The binder covered a largely greasy surface of a coenzyme Q-binding protein COQ10 START domain-containing protein from Alphaproteobacteria, where a helix, a strand and several loops meet. The binder, an 89-residue miniprotein, lay across this patch with its first and third helices. Nothing was measured experimentally; all structures and binding effects are computational predictions.

Target: MQAKILNDYGLFAHRRSKDMIIFNAEEHVPYTAKQMFDLVSDIEKYPEFVPGCRHVSILWREESRVEARMQSTFMGFSIDFTSKIILEAPSSIEISNISQPFRRFFAHWSFEPRENDGCIVSYKMEIETPMAFMDSIFSSLQGISGRRTVAAFMERAKTLYDIKS

Starting binder: DEARRRHLIKLLRLGVADGERLIAQIEKGPQSEENKKLVAALRELIRQAKEAIADPNVSNEAKAKLVPAMGNSLMKTYVLFVKEEKERQ

Predicted complex (target, then binder):
């Protein structure tokens, strides 16, 4: 029997691109690009401080690529998906889903050094789901959720890298 | 309060529409026992959501609890359907 791949599997195929949720943030921090890269790439620590993150499992790892299963709760929703993570130390981290329920989950971190003045941290997140119900929920809270996530990383950085802490 | 009620009703209506579409698609083909259980659970949540939409005496708290229940059921049912369709290839 010849293998067939049902993209969207016909179920919600007509709901593309119009409903993609996009969040962007940029922060100037007094920490080096390497410090911020190390913080963000240490995904097994996320349950300690990332809001809603309950568990992260490494499925396999090599030098610049990681596959991980991420389990989170968002407003009572249990989200469980597998992602591929591409590391370019110390400048960027790219996260993309390789499983459902997201049609697309993409996050990109970049760390741009500022000579004698820390770095600029940029965060981009793109979400697309197969269902209007889920899109409506994520769309109404994307800004709050994204800002809370970025704030959690900034607070973690203070805990790890501030001299007084 | 009234704005929150209208928002919750809008979300529940979207969940009902998506849930009915998902069930209709699944039932066009063969169903595993696990799939039948998820469809039955989703049907029950759709029934509860329709009651909550229609009955003005259902509190915002009760409506708000149905939203994540519906979402979790929808996502679980969708993920299983996609997995089983892939396995049929």
């Amino acid at each position: 029997m010849q293998a067939k791949i049902l993209n969207d599997y016909g179920l919600f195929a007509h709901r593309r691109s119009k409903d993609m949720i996009i969040f962007n943030a940029e922060e100037h921090v007094p920490y080096t690009a390497k410090q911020m890269f190390d913080l963000v790439s240490d995904i097994e620590k996320y349950p300690e401080f990332v809001p809603g993150c309950r568990h992260v499992s490494i499925l396999w790892r090599e030098e610049s690529r990681v596959e991980a299963r991420m389990q989170s709760t968002f407003m009572g929703f249990s989200i469980d998906f597998t992602s591929k993570i591409i590391l370019e130390a110390p400048s960027s981290i790219e996260i993309s889903n390789i499983s459902q329920p997201f049609r697309r989950f993409f996050a990109h971190w970049s760390f741009e050094p500022r000579e004698n003045d820390g770095c600029i941290v940029s965060y981009k997140m793109e979400i697309e789901t197969p269902m209007a119900f889920m899109d409506s929920i994520f769309s109404s809270l994307q800004g709050i959720s994204g800002r809370r996530t970025v704030a959690a990383f900034m607070e973690r950085a203070k805990t790890l890298y501030d001299i007084k802490s | 309060d009234e704005a929150r009620r209208r928002h919750l009703i809008k979300l529940l209506r979207l969940g009902v529409a998506d849930g009915e579409r998902l069930i209709a698609q699944i039932e066009k083909g063969p169903q595993s026992e696990e799939n039948k259980k998820l469809v039955a659970a989703l049907r029950e949540l759709i029934r509860q959501a329709k009651e909550a939409i229609a009955d003005p005496n259902v509190s915002n708290e009760a409506k708000a609890k149905l939203v994540p229940a519906m979402g979790n059921s929808l996502m679980k049912t969708y993920v299983l359907f996609v997995k089983e369709e892939k396995e049929r290839q």

Each round edited the parent, meaning the best design so far. Edited positions always belong to the binder.

## Round 1: Pro68

With Pro68Ala installed, the binder was predicted to be about equivalent to the parent, which was kept. In helix 3, proline had rested on target Gly76 and Phe77. The smaller alanine reached only Gly76, and binder Asn72 lost its hydrogen bond to that glycine's backbone, at no evident cost.

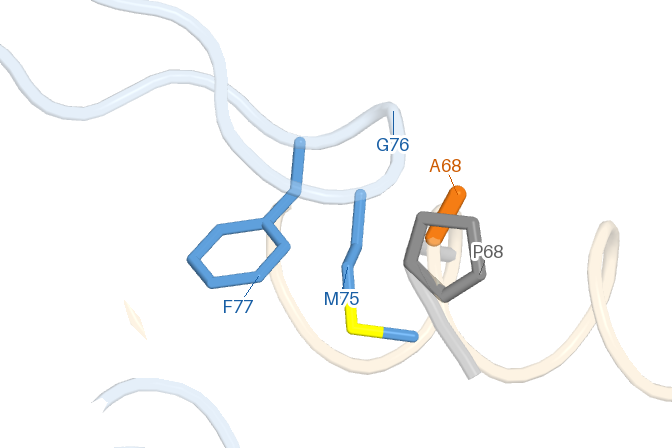
Pro68Ala near target Met75, Gly76 and Phe77, with the old side chain gray, the new one orange and target residues blue. In every panel, a dashed line is a polar contact in that particular model; the description keeps to bonds found in a majority of the models.

## Round 2: Asp18 and Gln89

Here Asp18Thr and Gln89Arg sharply lowered predicted binding. Asp18, in helix 1, had touched target Phe12 and Met131 and hydrogen-bonded to the backbone of Ala132 and Phe133, while Gln89, at the binder's tail, only grazed target Tyr9. The variant could not be placed reliably on the target, and the two edits' effects could not be separated.

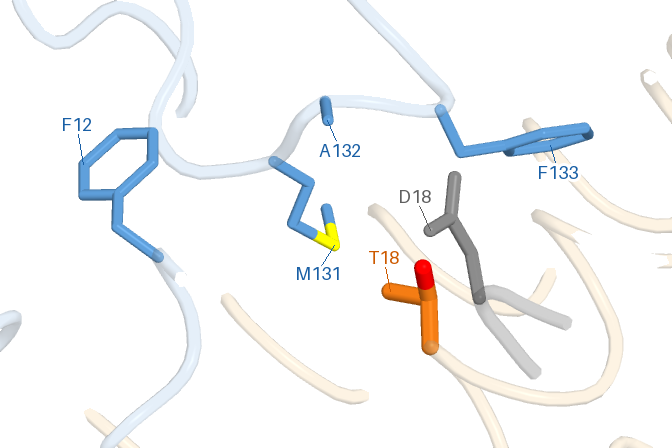
Asp18Thr with target Phe12, Met131, Ala132 and Phe133.

## Round 3: Leu22

Benchmarked against the parent, Leu22Ala ranked lower for predicted binding. Leucine had leaned from helix 1 onto target Leu11, which alanine hardly reached, and binder Arg21 lost target Phe12. That loop probably needs a longer nonpolar partner.

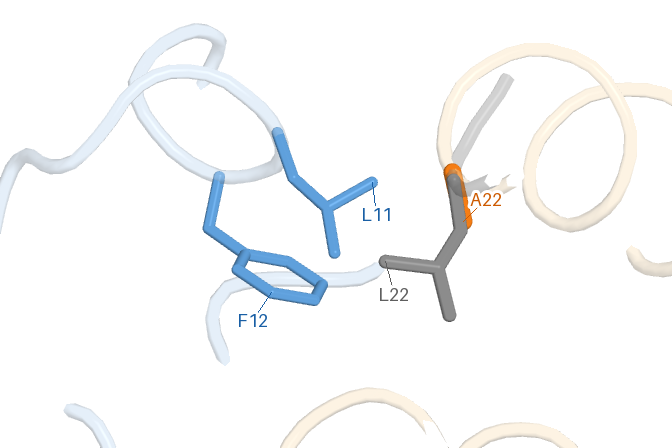
Leu22Ala beside target Leu11 and Phe12.

## Round 4: Tyr78

For Tyr78Phe, predicted affinity declined from the parent's. The tyrosine, in helix 3, had nestled among target Leu11, Phe12, Gln100, Pro101, Pro130 and Met131. Phenylalanine kept only Pro130 and picked up Leu6. Since the two differ by just a hydroxyl, that group may help seat the ring among these loops.

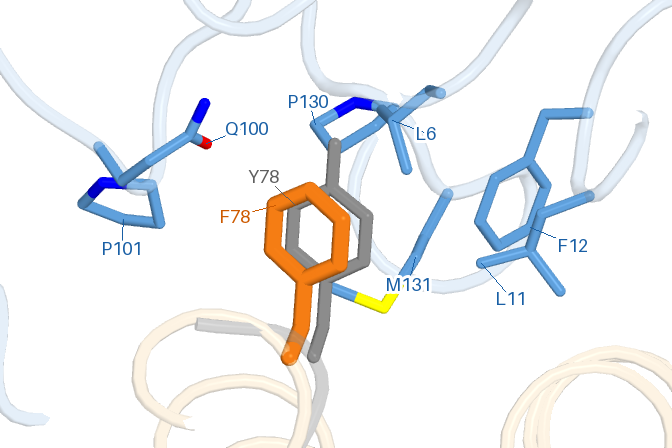
Tyr78Phe among target Leu6, Leu11, Phe12, Gln100, Pro101, Pro130 and Met131.

## Round 5: Leu22 and Asn72

With Leu22Lys and Asn72Val installed, the modelled binder proved far inferior. Lysine lost leucine's hold on target Leu11. Valine touched target Phe77 but could not make asparagine's hydrogen bonds to the backbone of Gly76 and Ser78. Either mismatch, a charge facing a greasy residue or a nonpolar group facing exposed backbone, could have contributed.

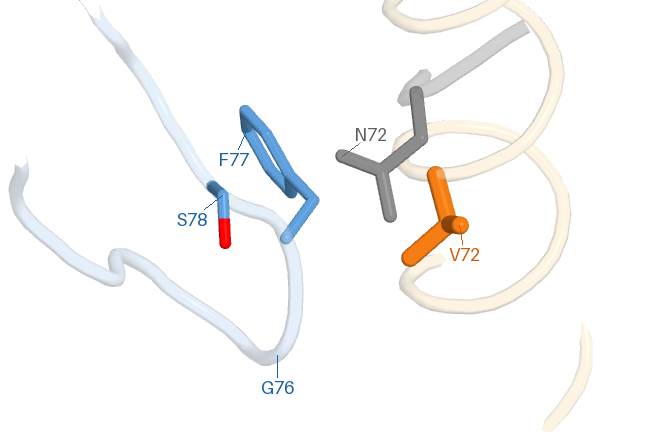
Asn72Val against target Gly76, Phe77 and Ser78.

## Round 6: Lys10 and Pro68

Here Lys10Arg and Pro68Val raised predicted binding, and both were carried into the new parent. Lys10, in helix 1, had no stable partner, whereas arginine hydrogen-bonded to target Ser136. Valine kept proline's contacts with target Gly76 and Phe77 while restoring a backbone NH to helix 3. Neither edit was tested alone, so neither can take the credit.

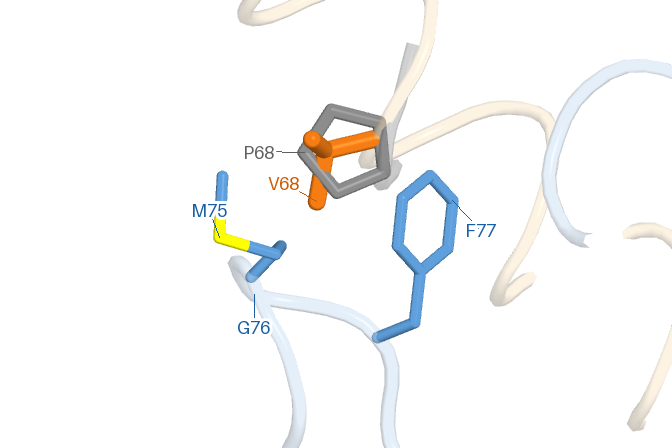
Pro68Val near target Met75, Gly76 and Phe77.

## Round 7: Leu11 and Leu74

Set against the new parent, Leu11Tyr with Leu74Phe ranked far lower for predicted binding. Tyrosine kept leucine's contact with target Ile137, touched Ser136 and hydrogen-bonded to Ser140; phenylalanine still met target Met131 and Phe133. But the binder shifted, and its Leu14, Asp18 and Arg21 lost contacts. One or both rings may have been too bulky.

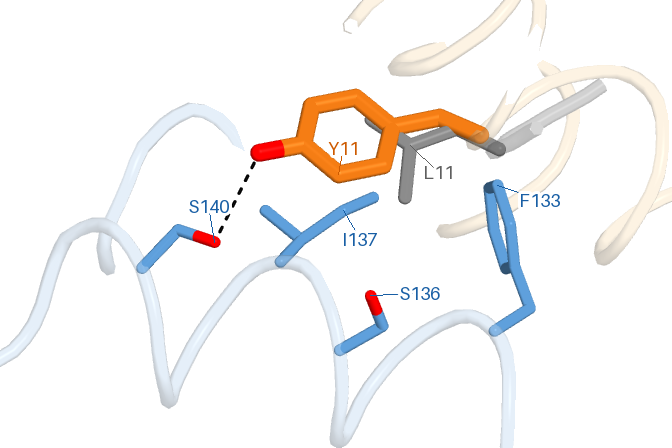
Leu11Tyr with target Phe133, Ser136, Ile137 and Ser140.

## Round 8: Gly71

Predicted affinity improved with Gly71Phe, which became the parent. Glycine, in helix 3, had only brushed target Phe77, Phe133 and Met134. The ring packed against those and against Ile79, Ile137 and Phe138, apparently filling a hydrophobic pocket between the target's strand and helix. Binder His7 also gained a hydrogen bond to target Ser140.

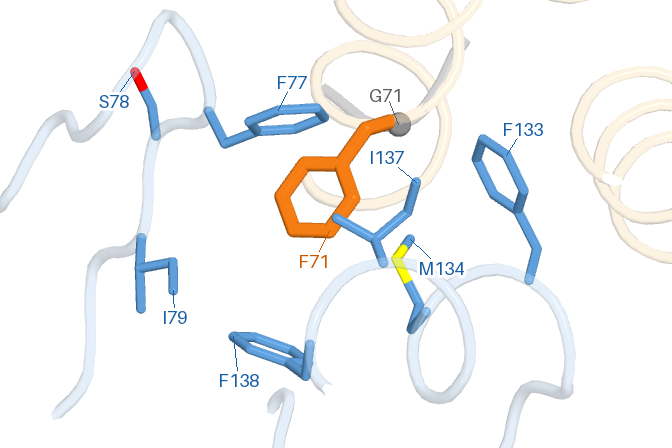
Gly71Phe among target Phe77, Ile79, Phe133, Met134, Ile137 and Phe138.

## Round 9: Asp18

With Asp18Thr installed alone, the binder was predicted to be inferior. Threonine touched target Met131 and Phe133 but lost Phe12 and the hydrogen bonds to the Ala132 and Phe133 backbone. A carboxylate is well suited to capping the free NH groups at the start of a helix, which likely explains aspartate's advantage.

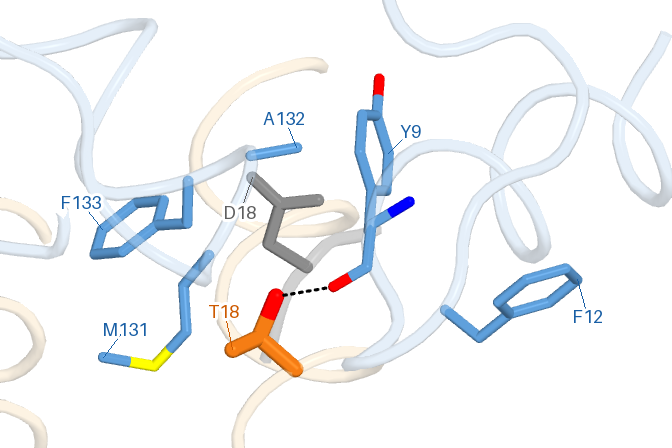
Asp18Thr with target Tyr9, Phe12, Met131, Ala132 and Phe133.

## Round 10: Arg21 and Phe71

Here Arg21Gln and Phe71Tyr kept predicted binding about steady, so the parent stayed. Glutamine retained arginine's contact with target Phe12 and hydrogen-bonded to the backbone of target Leu11. Tyrosine stayed in the pocket, giving up target Ile79 and Phe138 but touching Ser78 and bonding to its backbone. Polar gains may have offset lost packing.

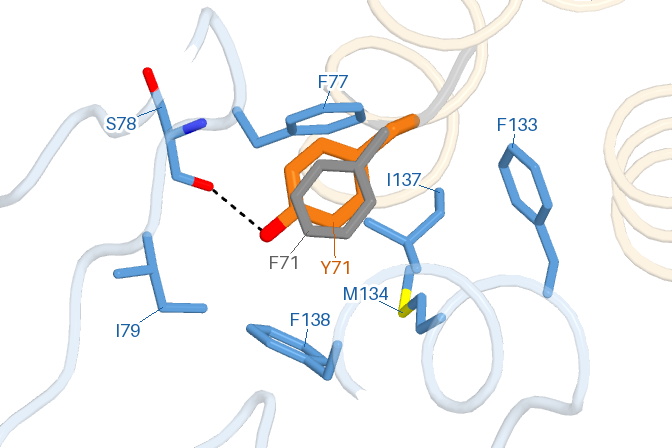
Phe71Tyr among target Phe77, Ser78, Ile79, Phe133, Met134, Ile137 and Phe138.

## Round 11: Gly15 and Gln25

Compared with the parent, Gly15Ala with Gln25Lys ranked about equally for predicted binding and was not adopted. In helix 1, alanine rested on target Phe133, which glycine had only skimmed. Lysine kept glutamine's contact with target Leu11 and hydrogen-bonded to the backbone of Tyr9. The added contacts brought no net gain.

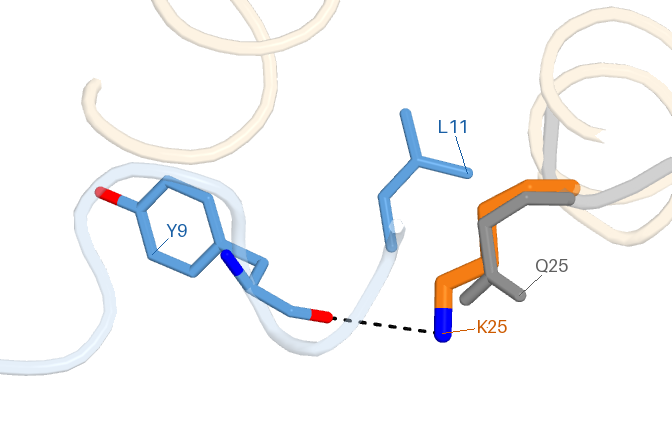
Gln25Lys beside target Tyr9 and Leu11.

## Round 12: Gly15 and Asp18

For Gly15Met with Asp18Met, expected affinity fell steeply. No trustworthy binding arrangement emerged, so the new contacts are unknown. Methionine cannot reproduce aspartate's hydrogen bonds to the target backbone, and a long side chain replacing Gly15 might also crowd target Phe133.

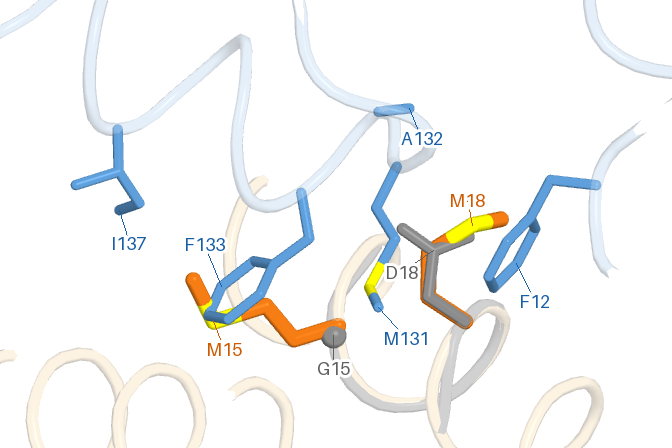
Asp18Met and Gly15Met, laid onto the earlier design's pose, with target Phe12, Met131, Ala132, Phe133 and Ile137.

## Round 13: Phe71 and Gln89

With Phe71Met and Gln89Ile installed, the binder was predicted to be much weaker. Methionine kept the ring's partners except target Ile79, while isoleucine lost the contact Gln89 now made with target Tyr9. Binder His7 also lost its bond to target Ser140. A flexible chain may fill the pocket less well than a ring, though the pairing leaves the cause uncertain.

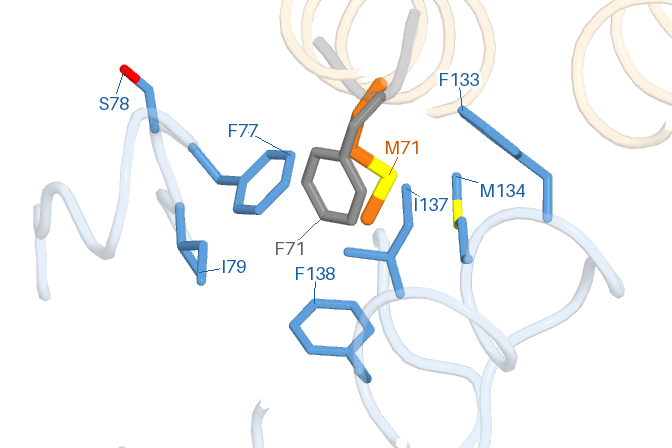
Phe71Met among target Phe77, Ile79, Phe133, Met134, Ile137 and Phe138.

## Round 14: Gly15

Here Gly15Thr greatly lowered predicted binding. Threonine pressed on target Phe133, but binder Met70 lost that residue, binder Leu11 lost target Ser136, and His7 lost its bond to target Ser140. As alanine had been tolerated in round 11, the gap probably holds little more than a methyl group.

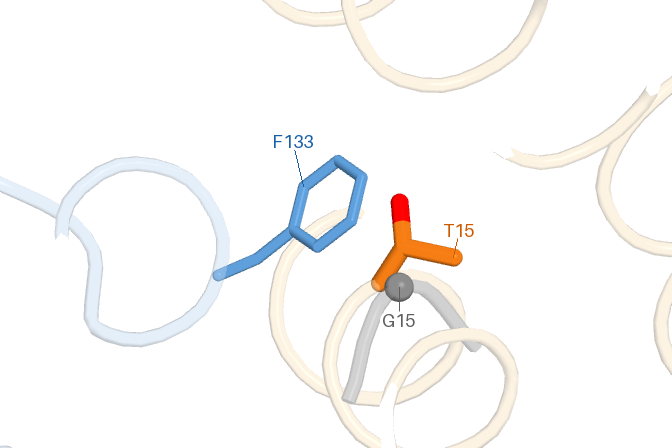
Gly15Thr against target Phe133.

## Round 15: Tyr78

Benchmarked against the parent, Tyr78Lys ranked lower for predicted binding. In this parent, tyrosine also touched target Asp8 and hydrogen-bonded to Gln100. Of all its partners, lysine kept only Met131, and helix 1 lost contacts with target Leu11 and Phe12. Together with round 4, this suggests the site favors both ring and hydroxyl.

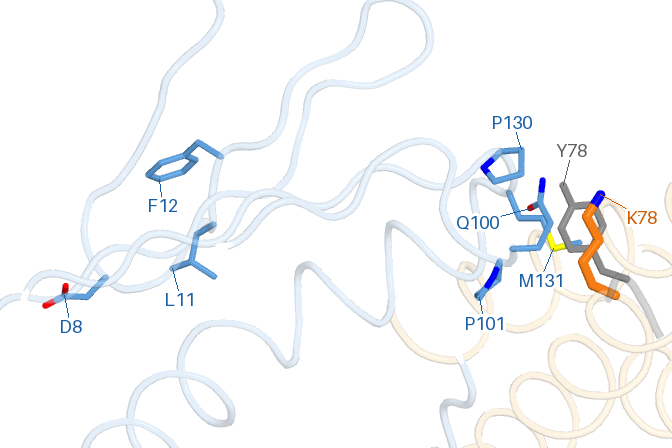
Tyr78Lys among target Asp8, Leu11, Phe12, Gln100, Pro101, Pro130 and Met131.

## Round 16: Phe71

Predicted affinity dropped far below the parent's with Phe71Ile. Isoleucine still met target Phe77, Phe133 and Met134 but missed Ile79, Ile137 and Phe138. Hydrophobicity alone seemed insufficient, with the shorter, branched side chain leaving part of the pocket unfilled.

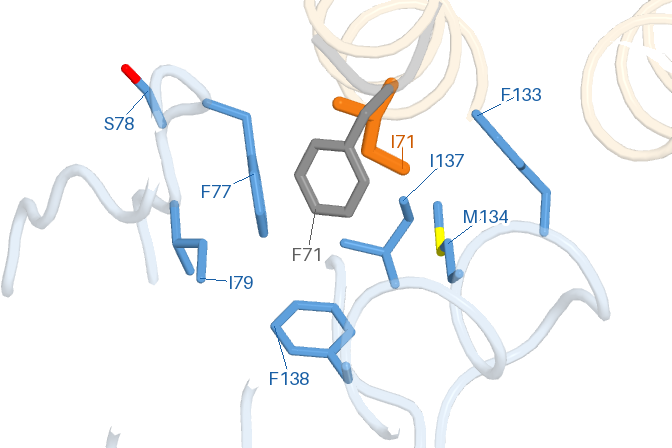
Phe71Ile among target Phe77, Ile79, Phe133, Met134, Ile137 and Phe138.

## Round 17: Glu85

With Glu85Leu installed, the modelled binder proved roughly equivalent, and the parent stood. Late in helix 3, both side chains lay against target Tyr9, suggesting that the charge mattered little. Binder Gln89 lost target Tyr9 and Tyr78 lost target Phe12, without apparent penalty.

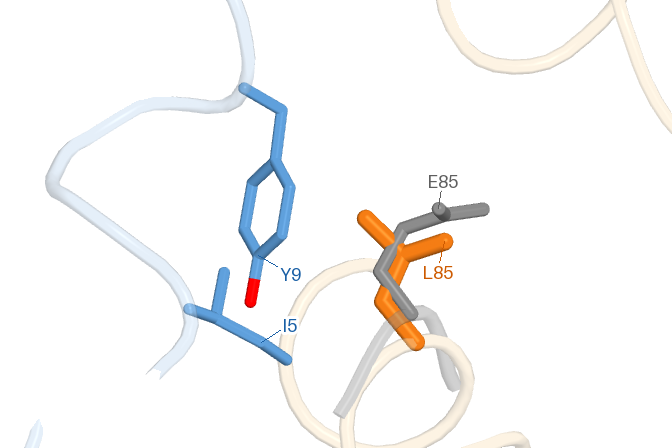
Glu85Leu beside target Ile5 and Tyr9.

## Round 18: Leu22 and Phe71

Here Leu22Phe and Phe71His lowered predicted binding. Phe22 kept target Leu11 and added Met131. Histidine hydrogen-bonded to the backbone of target Ser78 but lost Ile79 and Met134. A smaller, more polar ring may suit this greasy pocket poorly, although Phe22 could also have contributed.

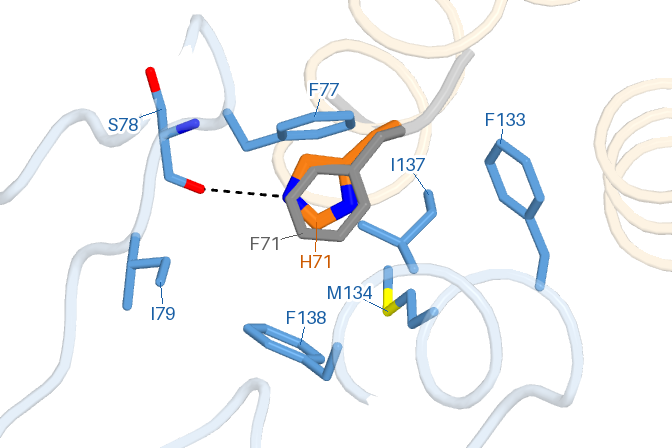
Phe71His among target Phe77, Ser78, Ile79, Phe133, Met134, Ile137 and Phe138.

## The overall best

The best design was the round 8 parent, carrying Lys10Arg, Pro68Val and Gly71Phe. It was predicted to bind far better than the start, with a confidently modelled interface, although Arg10's hydrogen bond did not persist in it.

Final binder: DEARRRHLIRLLRLGVADGERLIAQIEKGPQSEENKKLVAALRELIRQAKEAIADPNVSNEAKAKLVVAMFNSLMKTYVLFVKEEKERQ

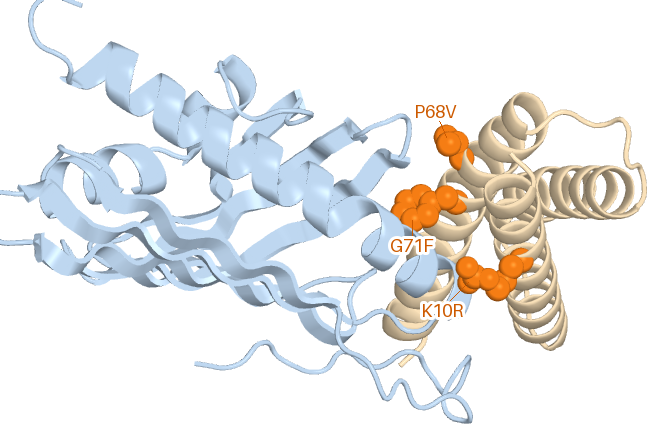
The final complex, with the target pale blue, the binder pale orange and side chains that differ from the start as orange spheres.

## What this target wants

The predictions favor a large aromatic at binder position 71, between target Phe77 and the helix bearing Phe133. Phenylalanine gave the only gain traceable to one edit, and tyrosine appeared tolerable alongside Arg21Gln. They also favor Tyr78 among the loops around target Gln100 and Pro130, Asp18 facing the backbone of target Ala132 and Phe133, and Leu22 against target Leu11.

Position 15 should stay tiny, as glycine or perhaps alanine. Paired edits give weaker support for keeping Asn72 on the target's strand edge and leucines at 11 and 74, and for using Arg10 with Val68. Positions 21, 25 and 85 looked more forgiving.

The predictions argue against branching or bulk at 15, smaller or nonaromatic replacements for Phe71, trimming Leu22, and giving up Asp18's carboxylate or Tyr78's hydroxyl.